# Designing a nanobody against a RelE/ParE family toxin

A tyrosine sits on a helix of our target, one turn from a second tyrosine, in a neighbourhood of other helical residues and a nearby beta strand. The protein is a type II toxin-antitoxin system RelE/ParE family toxin from Chitinophagaceae, possibly a single domain of it, and the binder is a 120-residue nanobody.

Target sequence: MAHTIVITPFAHNDEYEAYTWYEEQRIGLGEELLKELETAYQKISNNPEHYSFIDERKELRDFLIHRFPYLVVYRINGNTVEIIAVHHGKKHPSKKHGDKK

Starting nanobody: QVQLQESGGGSVQAGGSLRLSCVASGSDFGFYRIDWYRQAPGKQRELVAGIRGSGSTKYGDFVKGRFTISRDNAKNTVYLQMDSLKPEDTAVYYCAAGLPLSPAGQYLYWGHGTQVTVSS

In silico complex, binder last:
Amino acid sequence: MAHTIVITPFAHNDEYEAYTWYEEQRIGLGEELLKELETAYQKISNNPEHYSFIDERKELRDFLIHRFPYLVVYRINGNTVEIIAVHHGKKHPSKKHGDKK
Amino acid sequence: QVQLQESGGGSVQAGGSLRLSCVASGSDFGFYRIDWYRQAPGKQRELVAGIRGSGSTKYGDFVKGRFTISRDNAKNTVYLQMDSLKPEDTAVYYCAAGLPLSPAGQYLYWGHGTQVTVSS
């Protein structure tokens, strides 16, 4: 049974920044990024406990999206998956406090 | 921040076609999910078609392949091509913009609407 996805304001800003960066590289590439993010959110929603923890308190997990070097940082809260951050993997290889924004 | 302006409405005979446009201010229009809604007198507003930032589309059940949503990010415009129009398609058509991956029904901006009238 799929979990409900909730995207935090911080994660929305990350999505916008990633989209904008790729559109500057090639028109249409940001759209491709959003498509891969949507696929990633669906995979997380369907099996959110499958992916590894990234923090000492075992509250946050990450997911490397297809084709792009971005990590989706999320946590599970009951039947809800909260998308906390979407970060470039090389710039943010581990995000222990990506939800503070 | 984003203002939406619909155009392309008008009167047409049943079986005819119209192309609606939703033009937005802002270079980042392609980021937002853009949905078309319609509202006929005495009825609730209903989803016609939507296009997400990912490029994914969806359509209301009543559309049944008669309408096509598309977008041109260079022109900050989303189009609704309406073919095989029926009198029951008569309504005010609105475009709305929301965050790209949020659930449907969460919109930040709405246009003013454009009238579509289909005569039998």

All structures and binding effects here come from computation, not measurement. Nanobody residues are numbered sequentially along the chain. Each step makes a substitution in the parent sequence, meaning the best design so far. The starting nanobody has no reliable predicted pose on the toxin.

Step 1. Relative to the starting sequence, changing serine 54 to aspartate in CDR2 makes the predicted interaction stronger. A pose emerges in which Asp54 forms a salt bridge with the toxin's Lys35 and rests against Glu31, with a backbone hydrogen bond to it. The attraction to the lysine may outweigh the like charge of the glutamate, though there is no trustworthy earlier pose for comparison. Asp54 joins the parent sequence.

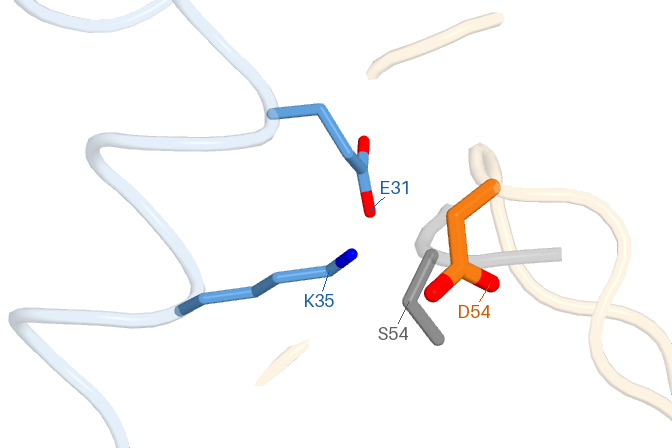
Serine 54 to aspartate near Glu31 and Lys35, with the old binder laid onto the new pose, the old side chain gray, the new one orange and target residues blue. Each close-up shows one of several predicted models, with close polar atoms joined by dashes; the text goes by what most predictions agree on, which may be fewer bonds.

Step 2. With serine 102 changed to tryptophan in CDR3, the target is predicted to be bound far worse. The serine only grazes the toxin's Ile7, and the variant has no dependable pose. A position with little contact may still lack room for a bulky double ring. Ser102 stays.

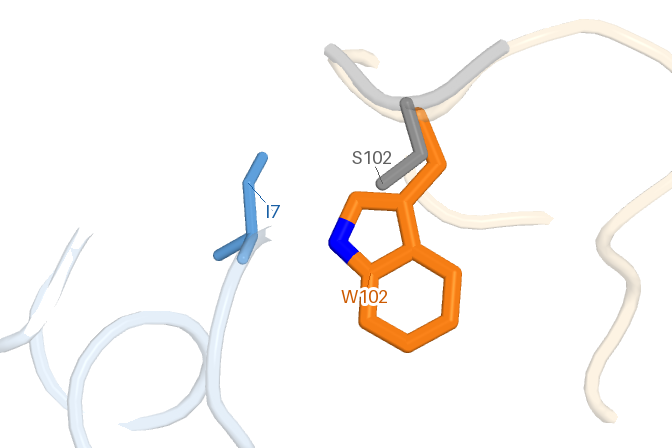
Serine 102 to tryptophan, with the target's Ile7.

Step 3. Checked in silico, proline 100 to leucine in CDR3 looks like a large downgrade. Pro100 lies against the toxin's Leu34, and with leucine the complex cannot be placed reliably. Both residues are nonpolar, so the proline's restraint on the loop backbone may be what matters. It is kept.

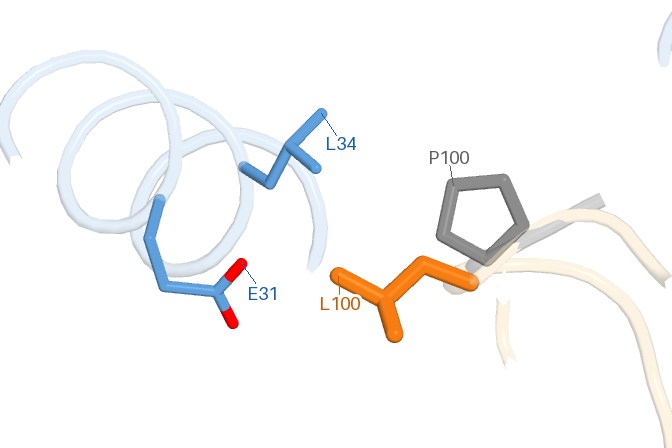
Proline 100 to leucine, with the target's Glu31 and Leu34.

Step 4. Following the substitution of phenylalanine 31 to histidine in CDR1, the nanobody is expected to bind much less tightly. Phe31 nestles among the toxin's helical residues His12, Glu15, Tyr16, Tyr19 and Leu34, while the histidine variant yields no credible pose. A smaller, more polar ring probably fills this pocket poorly, and the parent sequence is unchanged.

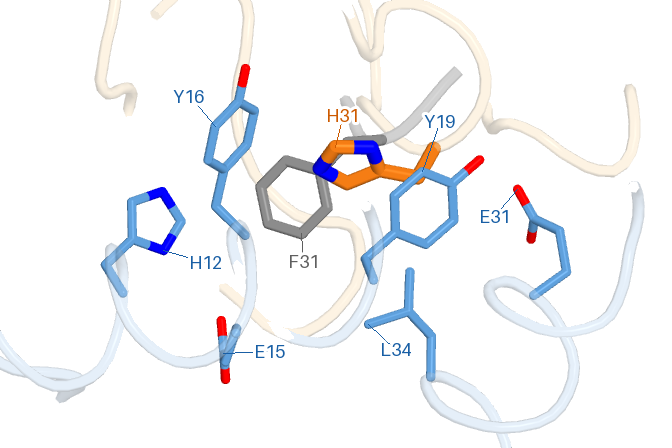
Phenylalanine 31 to histidine among the target's His12, Glu15, Tyr16, Tyr19 and Leu34.

Step 5. The model suggests that leucine 101 to tyrosine in CDR3 leaves affinity about where it was. Leucine presses against the toxin's Leu37, Glu38 and Tyr41. Tyrosine gives up Leu37 but reaches Ile7 and Glu15, hydrogen bonding to the latter, and the nanobody's Asp28 picks up contact with Thr20. The gains and losses seem to cancel, so Leu101 remains.

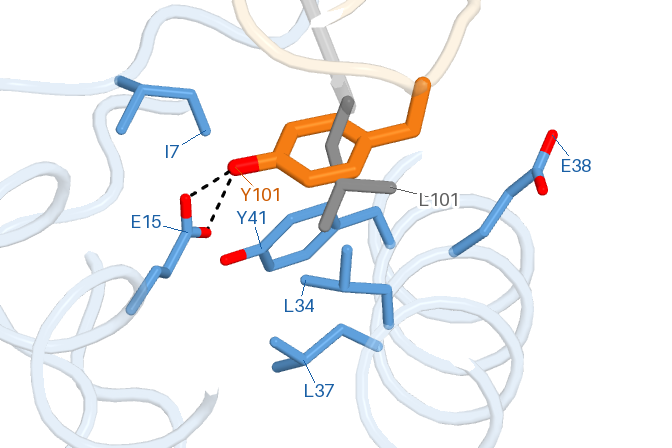
Leucine 101 to tyrosine, with the target's Ile7, Glu15, Leu37, Glu38 and Tyr41.

Step 6. Compared with the parent sequence, phenylalanine 31 to arginine makes the modelled interaction far weaker. The ring's contacts with the toxin's tyrosines and their neighbours give way to an uncertain pose. Despite the acidic Glu15 close by, a long, charged chain seems a poor stand-in for a flat, nonpolar ring. The substitution is dropped.

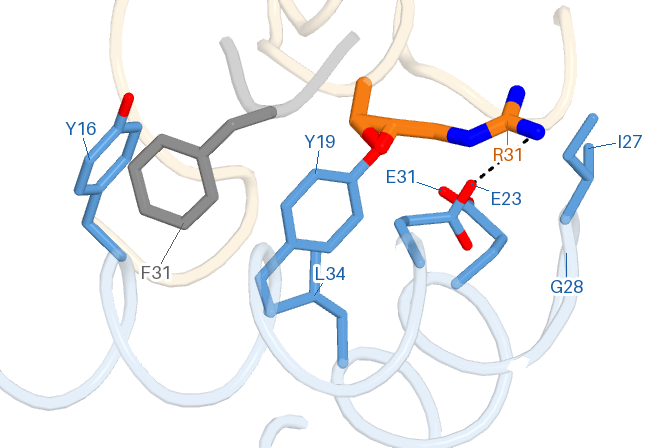
Phenylalanine 31 to arginine, with the target's Tyr16, Tyr19, Glu23, Glu31 and Leu34.

Step 7. After tyrosine 32 is changed to threonine in CDR1, the target is expected to be bound much worse than by the parent sequence. Tyr32 leans on the toxin's His12, and without it no convincing pose is found. Threonine retains a hydroxyl but probably lacks the reach and broad surface to cover the histidine. Tyr32 stays.

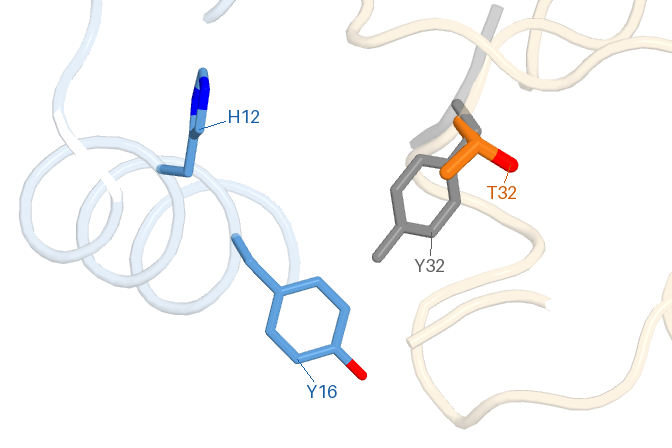
Tyrosine 32 to threonine, with the target's His12 and Tyr16.

Step 8. By computation, aspartate 28 to asparagine in CDR1 looks like an upgrade. Aspartate touches the toxin's Tyr16 and has a backbone hydrogen bond with it. Asparagine lies against both Tyr16 and Tyr19 and hydrogen bonds to Thr20. The two side chains are nearly the same shape, so a neutral group may simply settle more easily against these aromatic rings. Asn28 is carried forward.

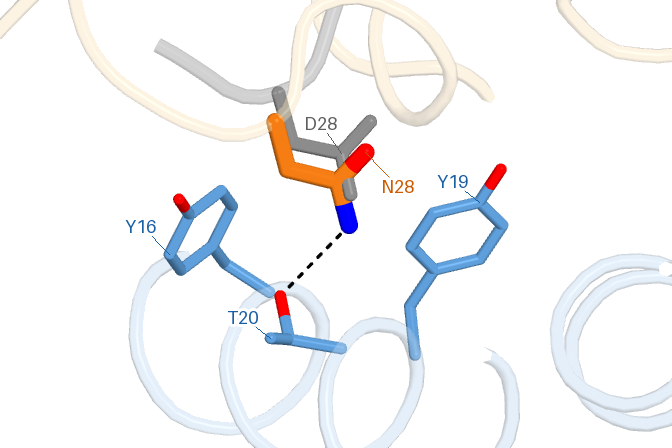
Aspartate 28 to asparagine, with the target's Tyr16, Tyr19 and Thr20.

Step 9. With phenylalanine 31 changed to tryptophan, the nanobody is predicted to bind far less tightly. Either ring contacts the toxin's Glu15, Tyr16, Tyr19 and Leu34, so the contacts do not explain the drop. The larger ring may fit awkwardly, and Phe31 is retained.

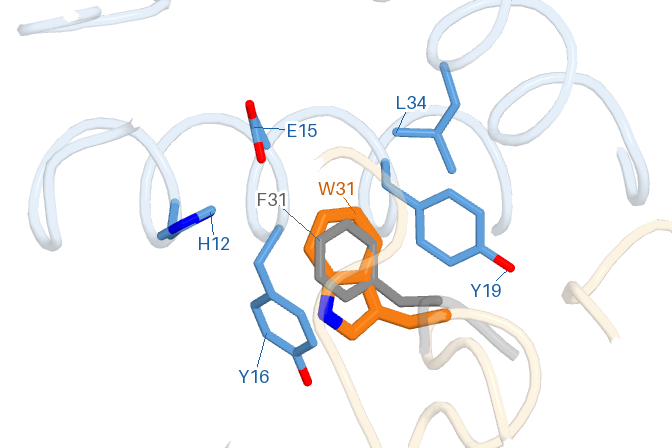
Phenylalanine 31 to tryptophan among the target's His12, Glu15, Tyr16, Tyr19 and Leu34.

Step 10. The model suggests that leucine 101 to glycine lowers affinity. Leucine's packing against the toxin's Leu37, Glu38 and Tyr41 shrinks to a faint brush with Ile5 and Tyr41, although the nanobody's Gln106 gains contact with Val6. Since tyrosine is tolerated here, the position appears to need bulk more than one exact shape. Leu101 stays.

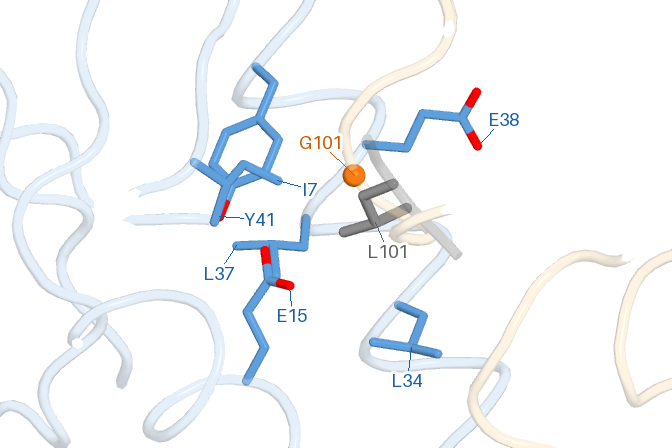
Leucine 101 to glycine, with the target's Ile7, Leu37, Glu38 and Tyr41.

Step 11. Relative to the parent sequence, proline 103 to threonine in CDR3 makes the predicted interaction much stronger. Proline hardly meets Ile5 on the toxin's strand, whereas threonine bonds to it backbone to backbone and adds a side-chain hydrogen bond to that backbone. The nanobody's Ser102 now bonds to the Ile5 backbone too, and Gln106 meets Val6, while Pro100 leaves Leu34. Proline has no backbone NH to donate, so replacing it plausibly lets the loop pair with the strand. Thr103 enters the parent sequence.

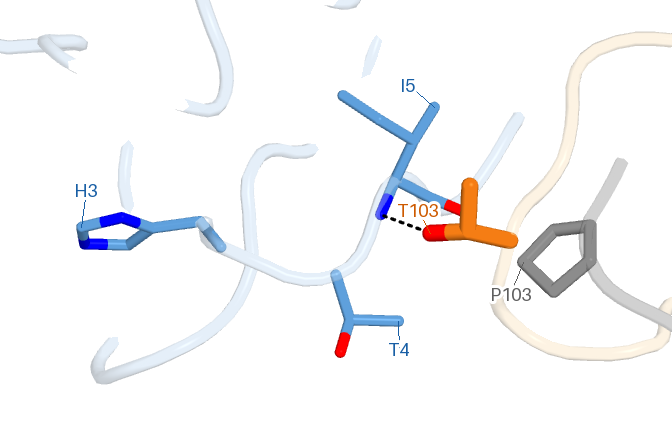
Proline 103 to threonine, with the target's His3, Thr4 and Ile5.

Step 12. Following the substitution of phenylalanine 31 to leucine, the target is predicted to be bound far worse. Phenylalanine spans the toxin's pocket from His12 to Leu34, and leucine leaves the docking unresolved. Being hydrophobic is apparently not enough without the ring's flat face. The parent sequence stands.

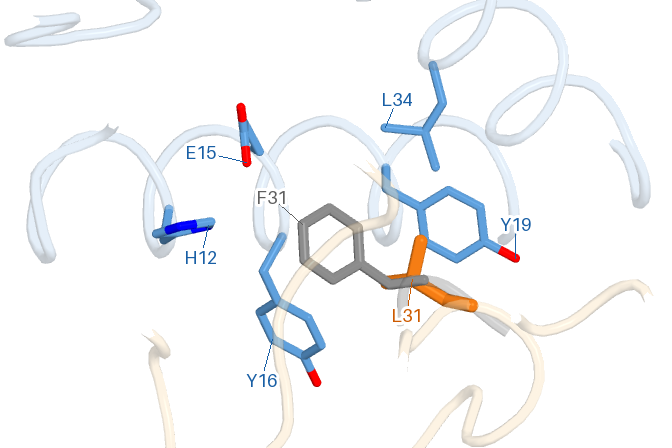
Phenylalanine 31 to leucine among the target's His12, Glu15, Tyr16, Tyr19 and Leu34.

Step 13. Tested in silico, phenylalanine 31 to glutamine looks like a steep downgrade. The ring's packing in the helical pocket is again replaced by no reliable pose, perhaps because a flexible, polar amide covers little of it. Together with the other substitutions here, this points to a pocket that selects for size, shape and nonpolar character at once. Phe31 remains.

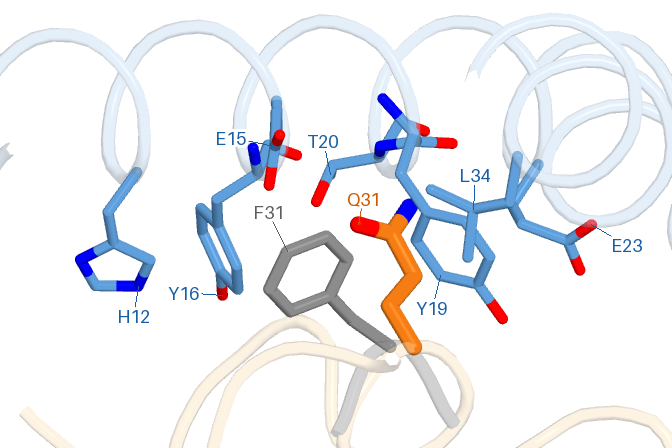
Phenylalanine 31 to glutamine, with the variant laid onto the earlier design's pose near the target's His12, Tyr16, Tyr19 and Leu34.

Step 14. With arginine 52 changed to tyrosine in CDR2, the nanobody is expected to bind about as tightly as the parent sequence. Arginine forms a salt bridge with the toxin's Glu38, while tyrosine makes no lasting contact. Meanwhile the nanobody's Asp54 regains its salt bridge with Lys35, which the current parent sequence lacks. One ion pair may be replacing another, or neither may contribute much. Arg52 is kept.

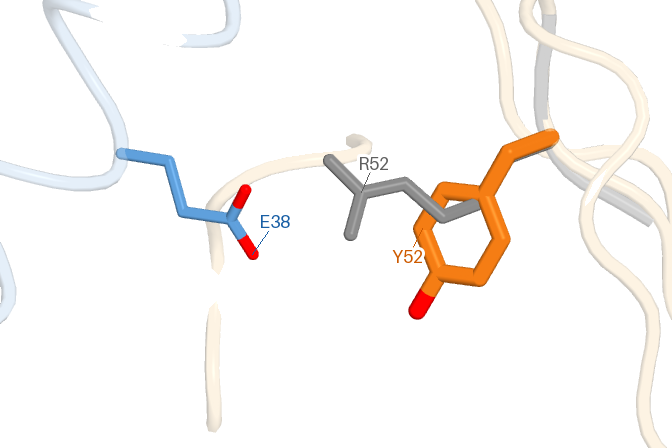
Arginine 52 to tyrosine, with the target's Glu38.

Step 15. The model suggests that serine 102 to asparagine leaves affinity far lower than before. Serine hydrogen bonds to the backbone of the toxin's Ile5, but asparagine finds no steady partner. Elsewhere, the nanobody's Tyr32 loses both its packing and its hydrogen bond with His12, Asn28 trades a backbone bond with Tyr16 for a side-chain one, and Pro100 returns to Leu34. As with tryptophan, a larger residue here seems to unsettle the interface. Ser102 stays.

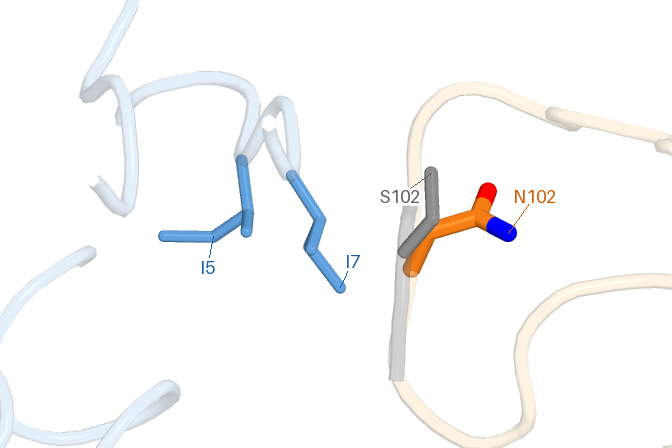
Serine 102 to asparagine, with the target's Ile5 and Ile7.

Step 16. Against the parent sequence, asparagine 28 to isoleucine makes the modelled interaction neither stronger nor weaker. Isoleucine keeps the backbone hydrogen bond with the toxin's Tyr16 and the packing on Tyr16 and Tyr19, but loses the bond to Thr20. That bond therefore looks dispensable, and the advantage over aspartate more likely comes from being uncharged and reaching both rings. Asn28 is retained.

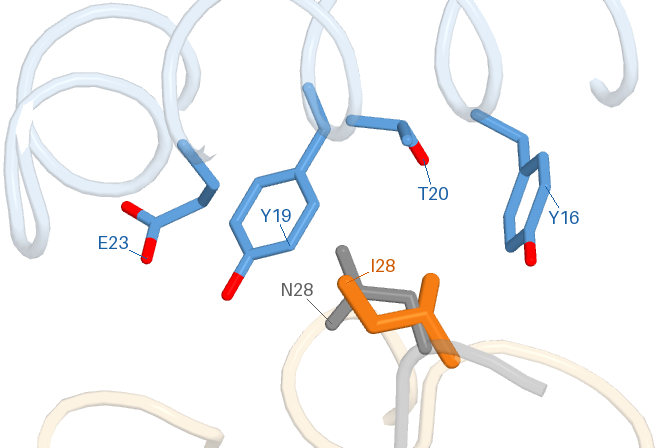
Asparagine 28 to isoleucine, with the target's Tyr16, Tyr19 and Thr20.

The best design overall is the one from step 11, carrying serine 54 to aspartate, aspartate 28 to asparagine and proline 103 to threonine. It is predicted to bind far better than the start, with a confidently modelled interface.

Final nanobody: QVQLQESGGGSVQAGGSLRLSCVASGSNFGFYRIDWYRQAPGKQRELVAGIRGDGSTKYGDFVKGRFTISRDNAKNTVYLQMDSLKPEDTAVYYCAAGLPLSTAGQYLYWGHGTQVTVSS

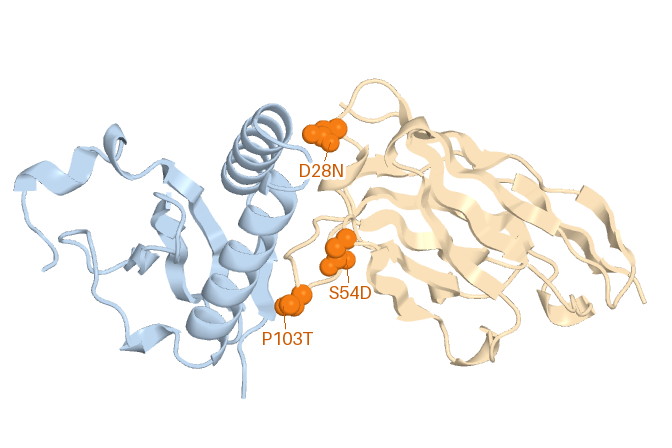
The whole final complex, with the target pale blue, the binder pale orange and the side chains that differ from the start as orange spheres.

On the toxin's helices, the predictions favor phenylalanine at nanobody position 31, seated among His12, Glu15, Tyr16, Tyr19 and Leu34. Around it, they favor tyrosine at 32 to cover His12, an uncharged residue at 28 along the tyrosines, and a sizeable side chain such as leucine or tyrosine at 101 against Glu38 and Tyr41.

Along the toxin's strand, they favor a CDR3 that can hydrogen bond to the backbone, with a small serine at 102 and threonine at 103. The nanobody's Ala104 also pairs with Ile5, and Gln106 bonds to Ile7, though neither is varied here. In CDR2, aspartate is preferred to serine at 54, but individual salt bridges appear negotiable.

The changes to avoid, by these predictions, are replacing Phe31, shrinking residue 32 or 101, enlarging residue 102, and putting aspartate at 28. Proline depends on its place: it is favored over leucine at 100, but disfavored at 103, where the loop meets the toxin's strand.